Student: The target is a phage tail assembly chaperone from Variovorax, with this sequence: MARLNLKPNPTFKAKVEIMQPGADSVEVEFVFKHRTRDEMDDFVKSLADMSLEDQVLAVACGWELVDPFNEENVKLLAQSYITAPAAIRDTYVRELIKARQKN

The starting design is an 89-residue minibinder: NNNNGGIIVKPIEDKEAVEIINEYLKKIFSLINAGKYDEALELLKEFADKGPSGEKLFLVKFPDAEFAEELSITDAKDLIVLFILNILQ

The predicted pose of the binder on its target:
Amino acid sequence: MARLNLKPNPTFKAKVEIMQPGADSVEVEFVFKHRTRDEMDDFVKSLADMSLEDQVLAVACGWELVDPFNEENVKLLAQSYITAPAAIRDTYVRELIKARQKN
Amino acid sequence: NNNNGGIIVKPIEDKEAVEIINEYLKKIFSLINAGKYDEALELLKEFADKGPSGEKLFLVKFPDAEFAEELSITDAKDLIVLFILNILQ
């Protein structure tokens, strides 16, 4: 039985500023999952109960790094750059809200 | 005094929703200022779940923003939750 995606999940790209200890920050482009207004409201309600790593996995599906985007490498990013998960989440939410306001 | 963490919320269309939001902000930031972060987080979860939502417009100014924003009630709630999570996490 074939699975047909009648409404493929759209994505969008945005750059996230990731801070480095003792060095200049870098901008990394992420591929984010589009959420409708109702889906975003449900997601925001769940944030306080999620680990920061799970929040990244919930909002993104790709990044501008040579390493593949997967759970293992997201954990490594979060351990290596402790402020990165929050920066990724904040960029995501702001970009979605900003896109809705311009419509 | 204004114990809203520097967030200014003014009604455009719904004064009652703004009053509810401002009461949550006052309570949450009172807990934060008292160092009661676990209690503030639980109240934030309540705000996220039960706070006002909808399409009516508010004017919202965050303390780190240059300008106030016209936001739907739901978008204002979402951004307020995010702002407070950045304090608590």
């Amino acid at each position: 039985m074939a699975r047909l995606n009648l409404k493929p999940n759209p994505t969008f790209k945005a750059k996230v500023e990731i801070m480095q200890p003792g060095a200049d920050s870098v901008e990394v482009e992420f591929v984010f999952k589009h959420r409708t207004r109702d889906e975003m409201d449900d997601f925001v309600k769940s944030l306080a109960d999620m680990s920061l790593e799970d929040q990244v996995l919930a909002v993104a599906c790709g990044w501008e790094l040579v390493d593949p985007f997967n759970e293992e490498n997201v954990k490594l990013l979060a351990q290596s750059y402790i402020t990165a998960p929050a920066a990724i989440r904040d960029t995501y939410v702001r970009e979605l809200i900003k896109a809705r306001q311009k419509n | 005094n204004n114990n809203n963490g520097g967030i200014i919320v003014k009604p455009i269309e719904d004064k009652e929703a703004v009053e509810i939001i401002n009461e949550y902000l006052k309570k949450i930031f009172s807990l934060i200022n008292a160092g009661k972060y676990d209690e503030a987080l639980e109240l934030l979860k309540e705000f996220a779940d039960k706070g006002p939502s909808g399409e009516k417009l508010f004017l919202v100014k965050f303390p780190d923003a240059e300008f106030a924003e016209e936001l739907s009630i739901t978008d204002a709630k979402d951004l307020i939750v995010l702002f407070i999570l950045n304090i608590l996490q």

Where on the target does it sit?

Tutor: On a mostly helical site, where the target's nonpolar V44, L47, A48, V93 and I97 lie among charged residues such as R37, D41, D49, R94 and R100. The binder lays its third helix across this surface, with further contacts from its second helix, its third strand and loops. All structures and binding outcomes here are computed, and none has experimental support.

Student: Is predicted binding tighter or looser after K45E/E55Q in the binder?

Tutor: Far looser than at the start. Binder K45, in the second helix, originally forms a salt bridge with target D49, as does the binder's loop residue E55 with target R37. The variant cannot be placed reliably. Plausibly, E45 repels the target's acid while Q55 gives up a charge pair.

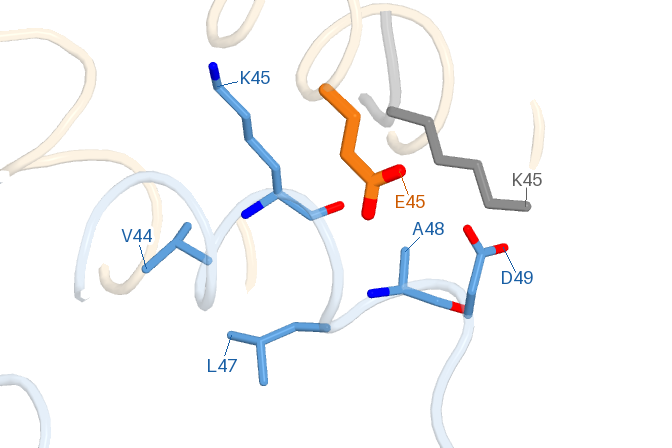
K45E, overlaid on the earlier pose near target A48 and D49, with the old side chain gray, the new one orange and target residues blue. Throughout, dashed lines are the polar contacts of just the one model drawn; the discussion ignores those that don't recur across predictions.

Student: Should I expect K45M/D78E to leave binding intact, or change it?

Tutor: Expect it to stay intact, so the start remains the running best. Binder M45 still rests against target A48 but loses the bridge to target D49. In the third helix, binder D78 sits near the like-charged target D41, whereas the longer E78 pairs with target R100. Loss and gain may cancel.

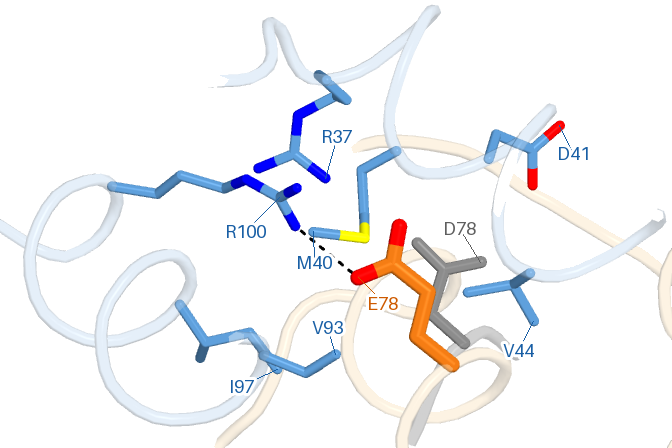
D78E with target D41, V44 and R100.

Student: Is predicted binding better after F62W/L79E, or not?

Tutor: Not. It's much worse. The binder's loop residue F62 only grazes target R94, while L79, in the third helix, nestles against target R94 and I97. No dependable pose emerges afterward. A charge may be costly in that greasy contact, though the larger tryptophan could also matter.

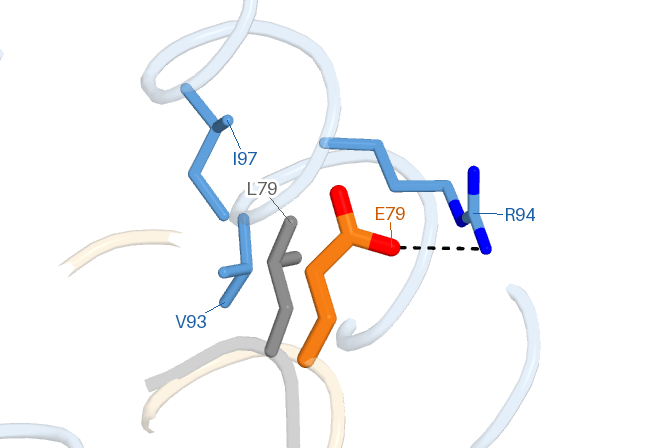
L79E with target V93, R94 and I97.

Student: Tighter or looser in the model after E69L/L85M?

Tutor: Looser. Binder E69, on the third strand, bridges to target R94, but L69 merely brushes target Q101. Binder L79 also loses target R94, although binder E70 gains a backbone hydrogen bond to target Q101. In the third helix, M85 keeps leucine's contacts with target L47 and A48, so the lost bridge seems the likelier cause.

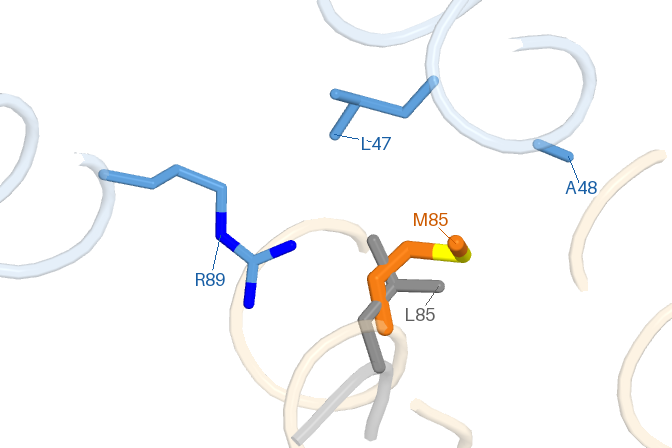
L85M with target L47, A48 and R89.

Student: Should I expect A48G/L82Y to preserve binding, or change it?

Tutor: Expect a large change for the worse. Binder A48, in the second helix, touches target K45, and binder L82, in the third, fits against target R89, D90 and V93. The variant's placement is uncertain. Tyrosine may crowd that spot, and glycine may loosen its helix.

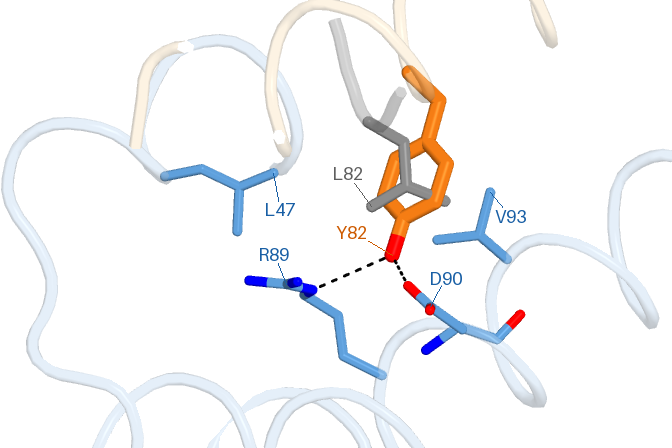
L82Y with target R89, D90 and V93.

Student: Is modelled binding better after E55F/E69R?

Tutor: No, far worse. These binder glutamates pair with target R37 and R94, and the variant has no trustworthy pose. Phenylalanine cannot make a salt bridge, and arginine would bring positive charge toward target R94, which may explain the drop.

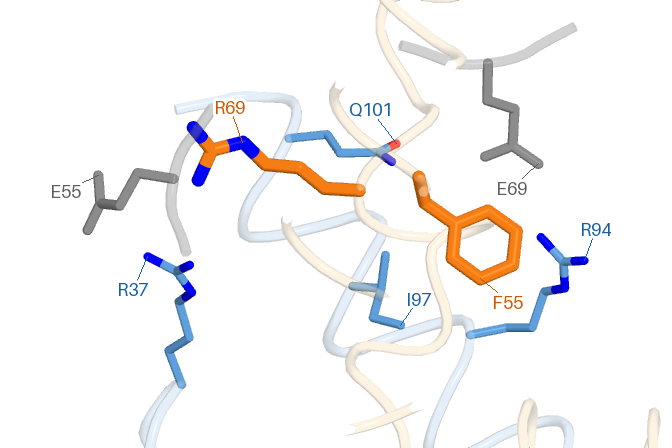
E55F/E69R, overlaid on the earlier pose near target R37 and R94.

Student: Does E55Q/L79M come out tighter or looser?

Tutor: Looser, by prediction. Binder Q55 loses the bridge to target R37 and finds no lasting partner. Binder M79 keeps target I97 but lets go of R94, so being nonpolar may not be enough there. Either loss could be responsible.

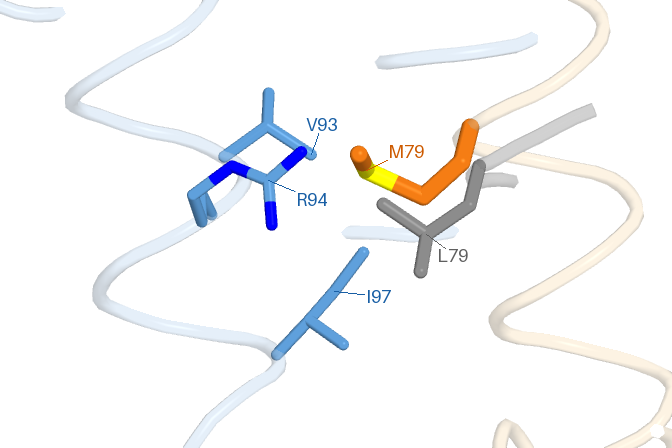
L79M with target V93, R94 and I97.

Student: Would E55R/Q89N leave binding intact, or change it?

Tutor: The prediction changes for the worse. Binder R55 has no stable contact in place of the bridge to target R37. At the binder's end, Q89 hydrogen-bonds to target R89, which the shorter N89 hardly reaches. Binder E69 and L79 also lose target R94. New links, from binder D75 to target R37 and binder E70 to target Q101, apparently don't compensate.

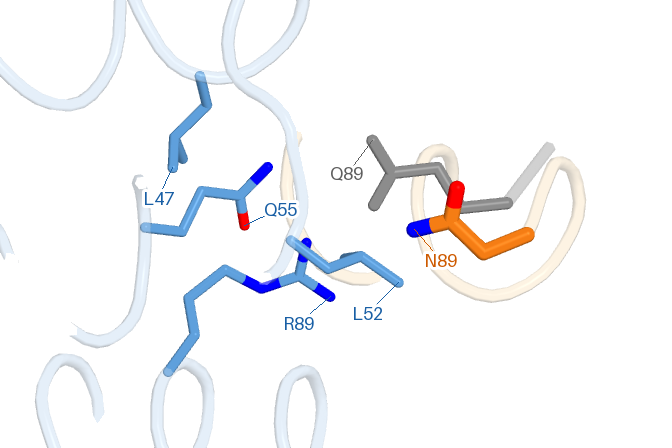
Q89N with target L52 and R89.

Student: Is binding predicted to be better after E55Q/D75M, or not?

Tutor: Not. It's worse. Binder Q55 only skims target R37. In the third helix, M75 keeps aspartate's contact with target I97 but loses its bridge to target R100. Binder E69 and L79 again part from target R94. The target's arginines seem to favor acidic partners.

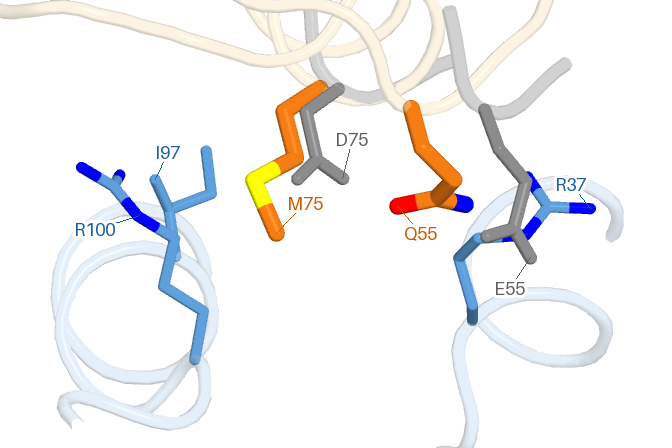
E55Q/D75M with target R37, I97 and R100.

Student: Tighter or looser predicted binding after L71Q/Q89W?

Tutor: Much looser. Binder L71, on the third strand, lightly touches target I97 and Q101, and binder Q89 has its hydrogen bond to target R89. The new arrangement is too uncertain to read. Tryptophan may be unable to keep that bond, or L71 may support the binder's own fold.

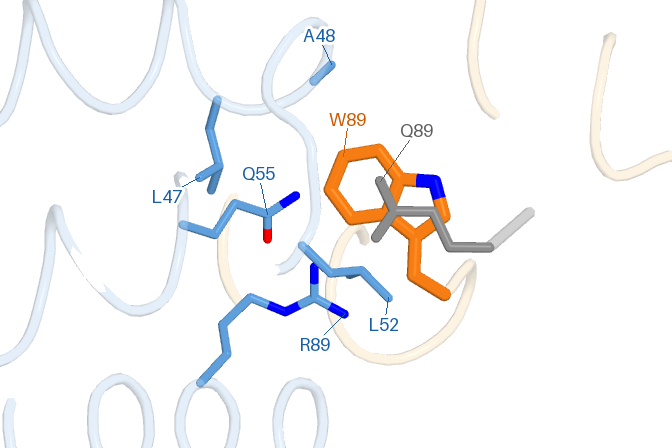
Q89W with target L52, Q55 and R89.

Student: Should I expect K45Y/D78Y to leave binding intact, or change it?

Tutor: Expect a change for the better, and this design becomes the running best. Binder Y78 lies against target M40, D41 and V44 and hydrogen-bonds to that D41, replacing an encounter between like charges. Binder Y45 gives up the bridge to target D49 and rests on target K45 and A48, while binder A48 and L85 lose some packing. The fit of Y78 is a plausible cause, but the edits arrive together.

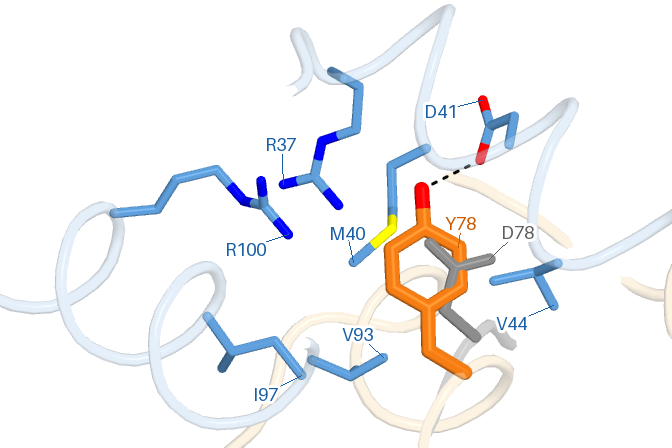
D78Y with target M40, D41 and V44.

Student: With those tyrosines carried forward, is predicted binding better after N2Y/E46D?

Tutor: Not better; about the same, so these edits aren't kept. Neither binder position 2, in a loop, nor 46, in the second helix, holds a contact with the target before or after. Binder Y45 gains a hydrogen bond to the backbone of target A48, without evident benefit.

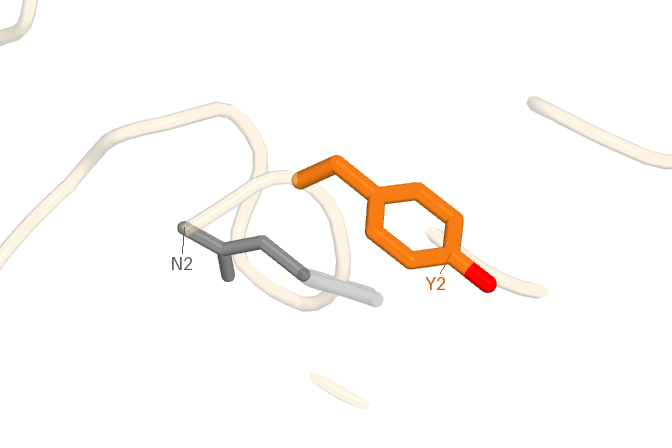
N2Y, with no target residue near enough to draw.

Student: Tighter or looser in the model after A48S/D49I?

Tutor: Far looser. In the running best's second helix, A48 just brushes target V44 and K45, and binder D49 forms a salt bridge with target K45. The variant finds no convincing placement. Isoleucine cannot keep that bridge, and serine favors helices less than alanine, so both edits may contribute.

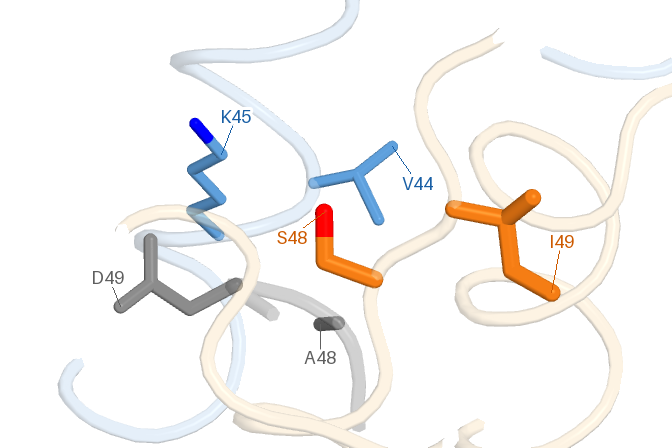
A48S/D49I, overlaid on the earlier pose near target V44 and K45.

Student: Would you expect binding to stay the same with L71Y/L79A, or change?

Tutor: The prediction changes sharply for the worse. Binder L71 has only a glancing contact with target Q101, while binder L79 sits against target R94 and I97. No reliable pose follows. Alanine is probably too small to fill leucine's place, though tyrosine might also disturb the strand.

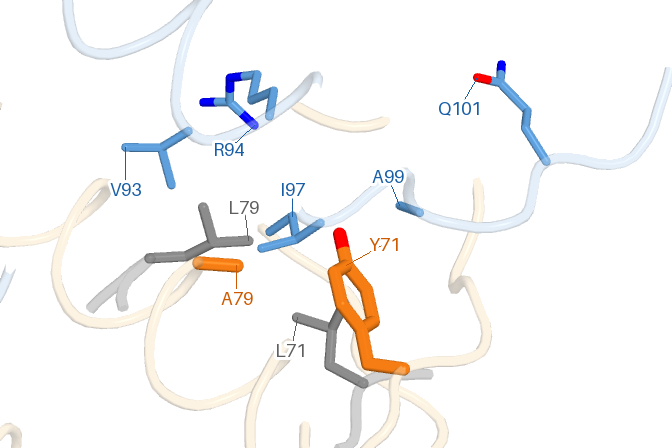
L71Y/L79A with target R94, I97 and Q101.

Student: Is computed binding better after Y78K/L82G, or not?

Tutor: Not. It's far worse. Binder Y78 covers target M40, D41 and V44, and binder L82 covers target R89, D90 and V93. Where the variant sits is unclear. Lysine might pair with target D41, but losing both ring and leucine likely strips much of the central packing.

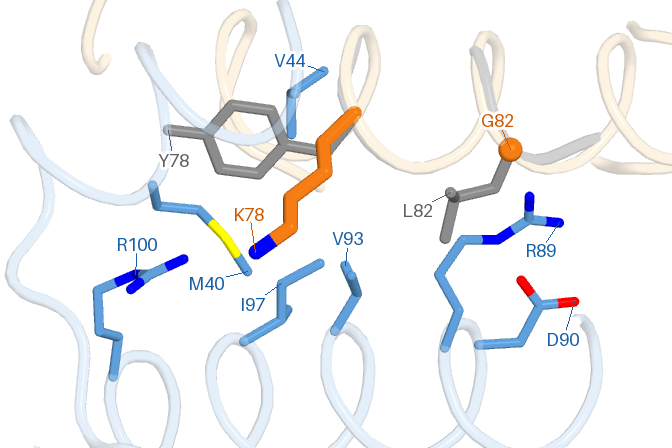
Y78K/L82G, overlaid on the earlier pose near target M40, V44 and V93.

Student: Tighter or looser after Y45N/L79D?

Tutor: Predicted to be much looser. Binder N45 keeps target A48 but loses target K45, which binder A48 now contacts. Binder D79 bridges to target R94, yet loses target I97, and binder E69's bridge to that arginine disappears. The new acid seems to displace an existing charge partner at the price of nonpolar packing.

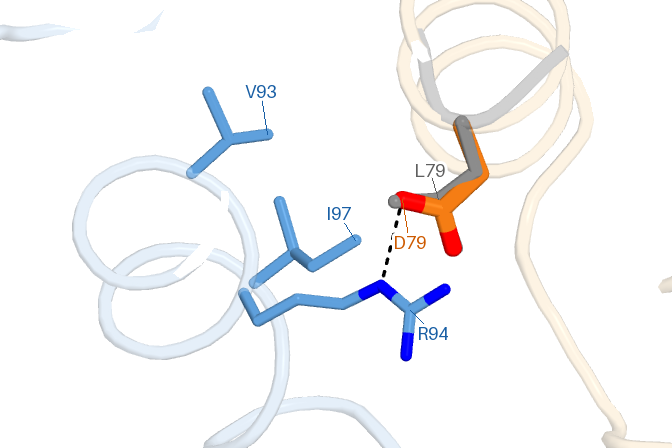
L79D with target V93, R94 and I97.

Student: Should I expect L79F/L85Y to leave binding intact, or change it?

Tutor: Expect it to get far worse. Binder L79 meets target R94 and I97, and binder L85 meets target L47. With rings at both positions, the model settles on no clear pose. They may be too bulky for the third helix to seat properly.

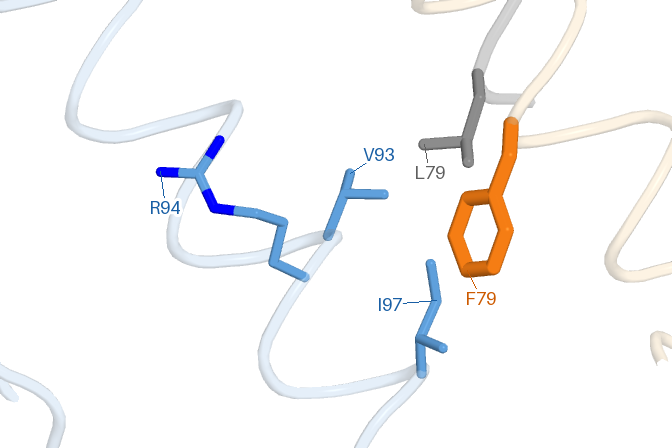
L79F with target V93, R94 and I97.

Student: Is predicted binding better after L41K/Y45K, or not?

Tutor: Better, yes, making this the running best. In the second helix, binder K41 keeps leucine's packing against target A48 and adds a hydrogen bond to its backbone. Restored binder K45 trades tyrosine's contact with target K45 for the bridge to target D49, and binder L85 regains target A48. Lysines plausibly suit this patch, offering long stems for packing and charged tips for oxygens, though their effects can't be separated.

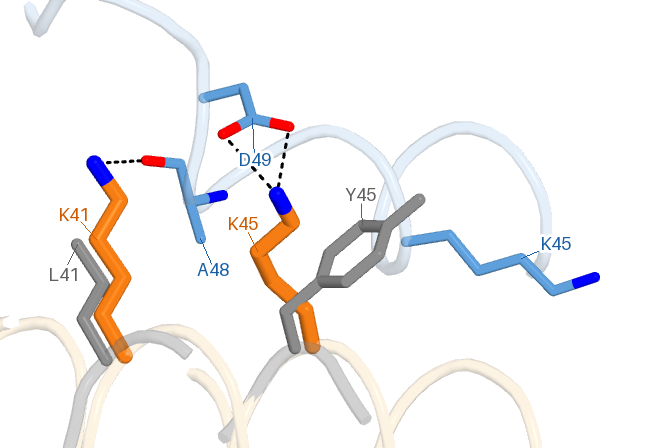
L41K/Y45K with target K45, A48 and D49.

Student: Which design is best overall?

Tutor: That one, with this sequence: NNNNGGIIVKPIEDKEAVEIINEYLKKIFSLINAGKYDEAKELLKEFADKGPSGEKLFLVKFPDAEFAEELSITDAKYLIVLFILNILQ

Because position 45 returns to lysine, it differs from the start only by L41K/D78Y. Its predicted binding is far better than the start's, and its interface is modelled with confidence.

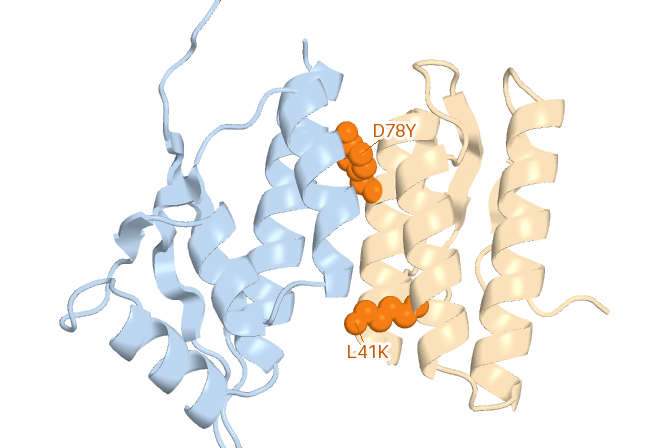
The whole final complex, with the target pale blue, the binder pale orange and the L41K/D78Y side chains as orange spheres.

Student: So what does this target want from a binder?

Tutor: The predictions favor a third helix with a largely nonpolar face: binder L79 against target R94 and I97, V81 against target V44, L82 against target R89, D90 and V93, and L85 against target L47 and A48. At binder position 78, the best designs carry tyrosine, which can both pack and hydrogen-bond to target D41.

Around that face, they favor complementary polar groups. Binder acids E55 and D75 pair with target R37, E69 with target R94, and binder D49 with target K45. Binder lysines 41 and 45 reach the target's A48 backbone and D49, although position 45 also appears to tolerate methionine or tyrosine. The binder's amides N86 and Q89 hydrogen-bond to target R89.

The predictions disfavor designs that remove those acids, put an acid at binder position 45, or replace binder L79 or L82, whether with smaller, aromatic or, at 79, acidic side chains. Since the edits come in pairs, each single-position preference is an inference, but the pattern favors keeping the central leucines and matching the charges around them.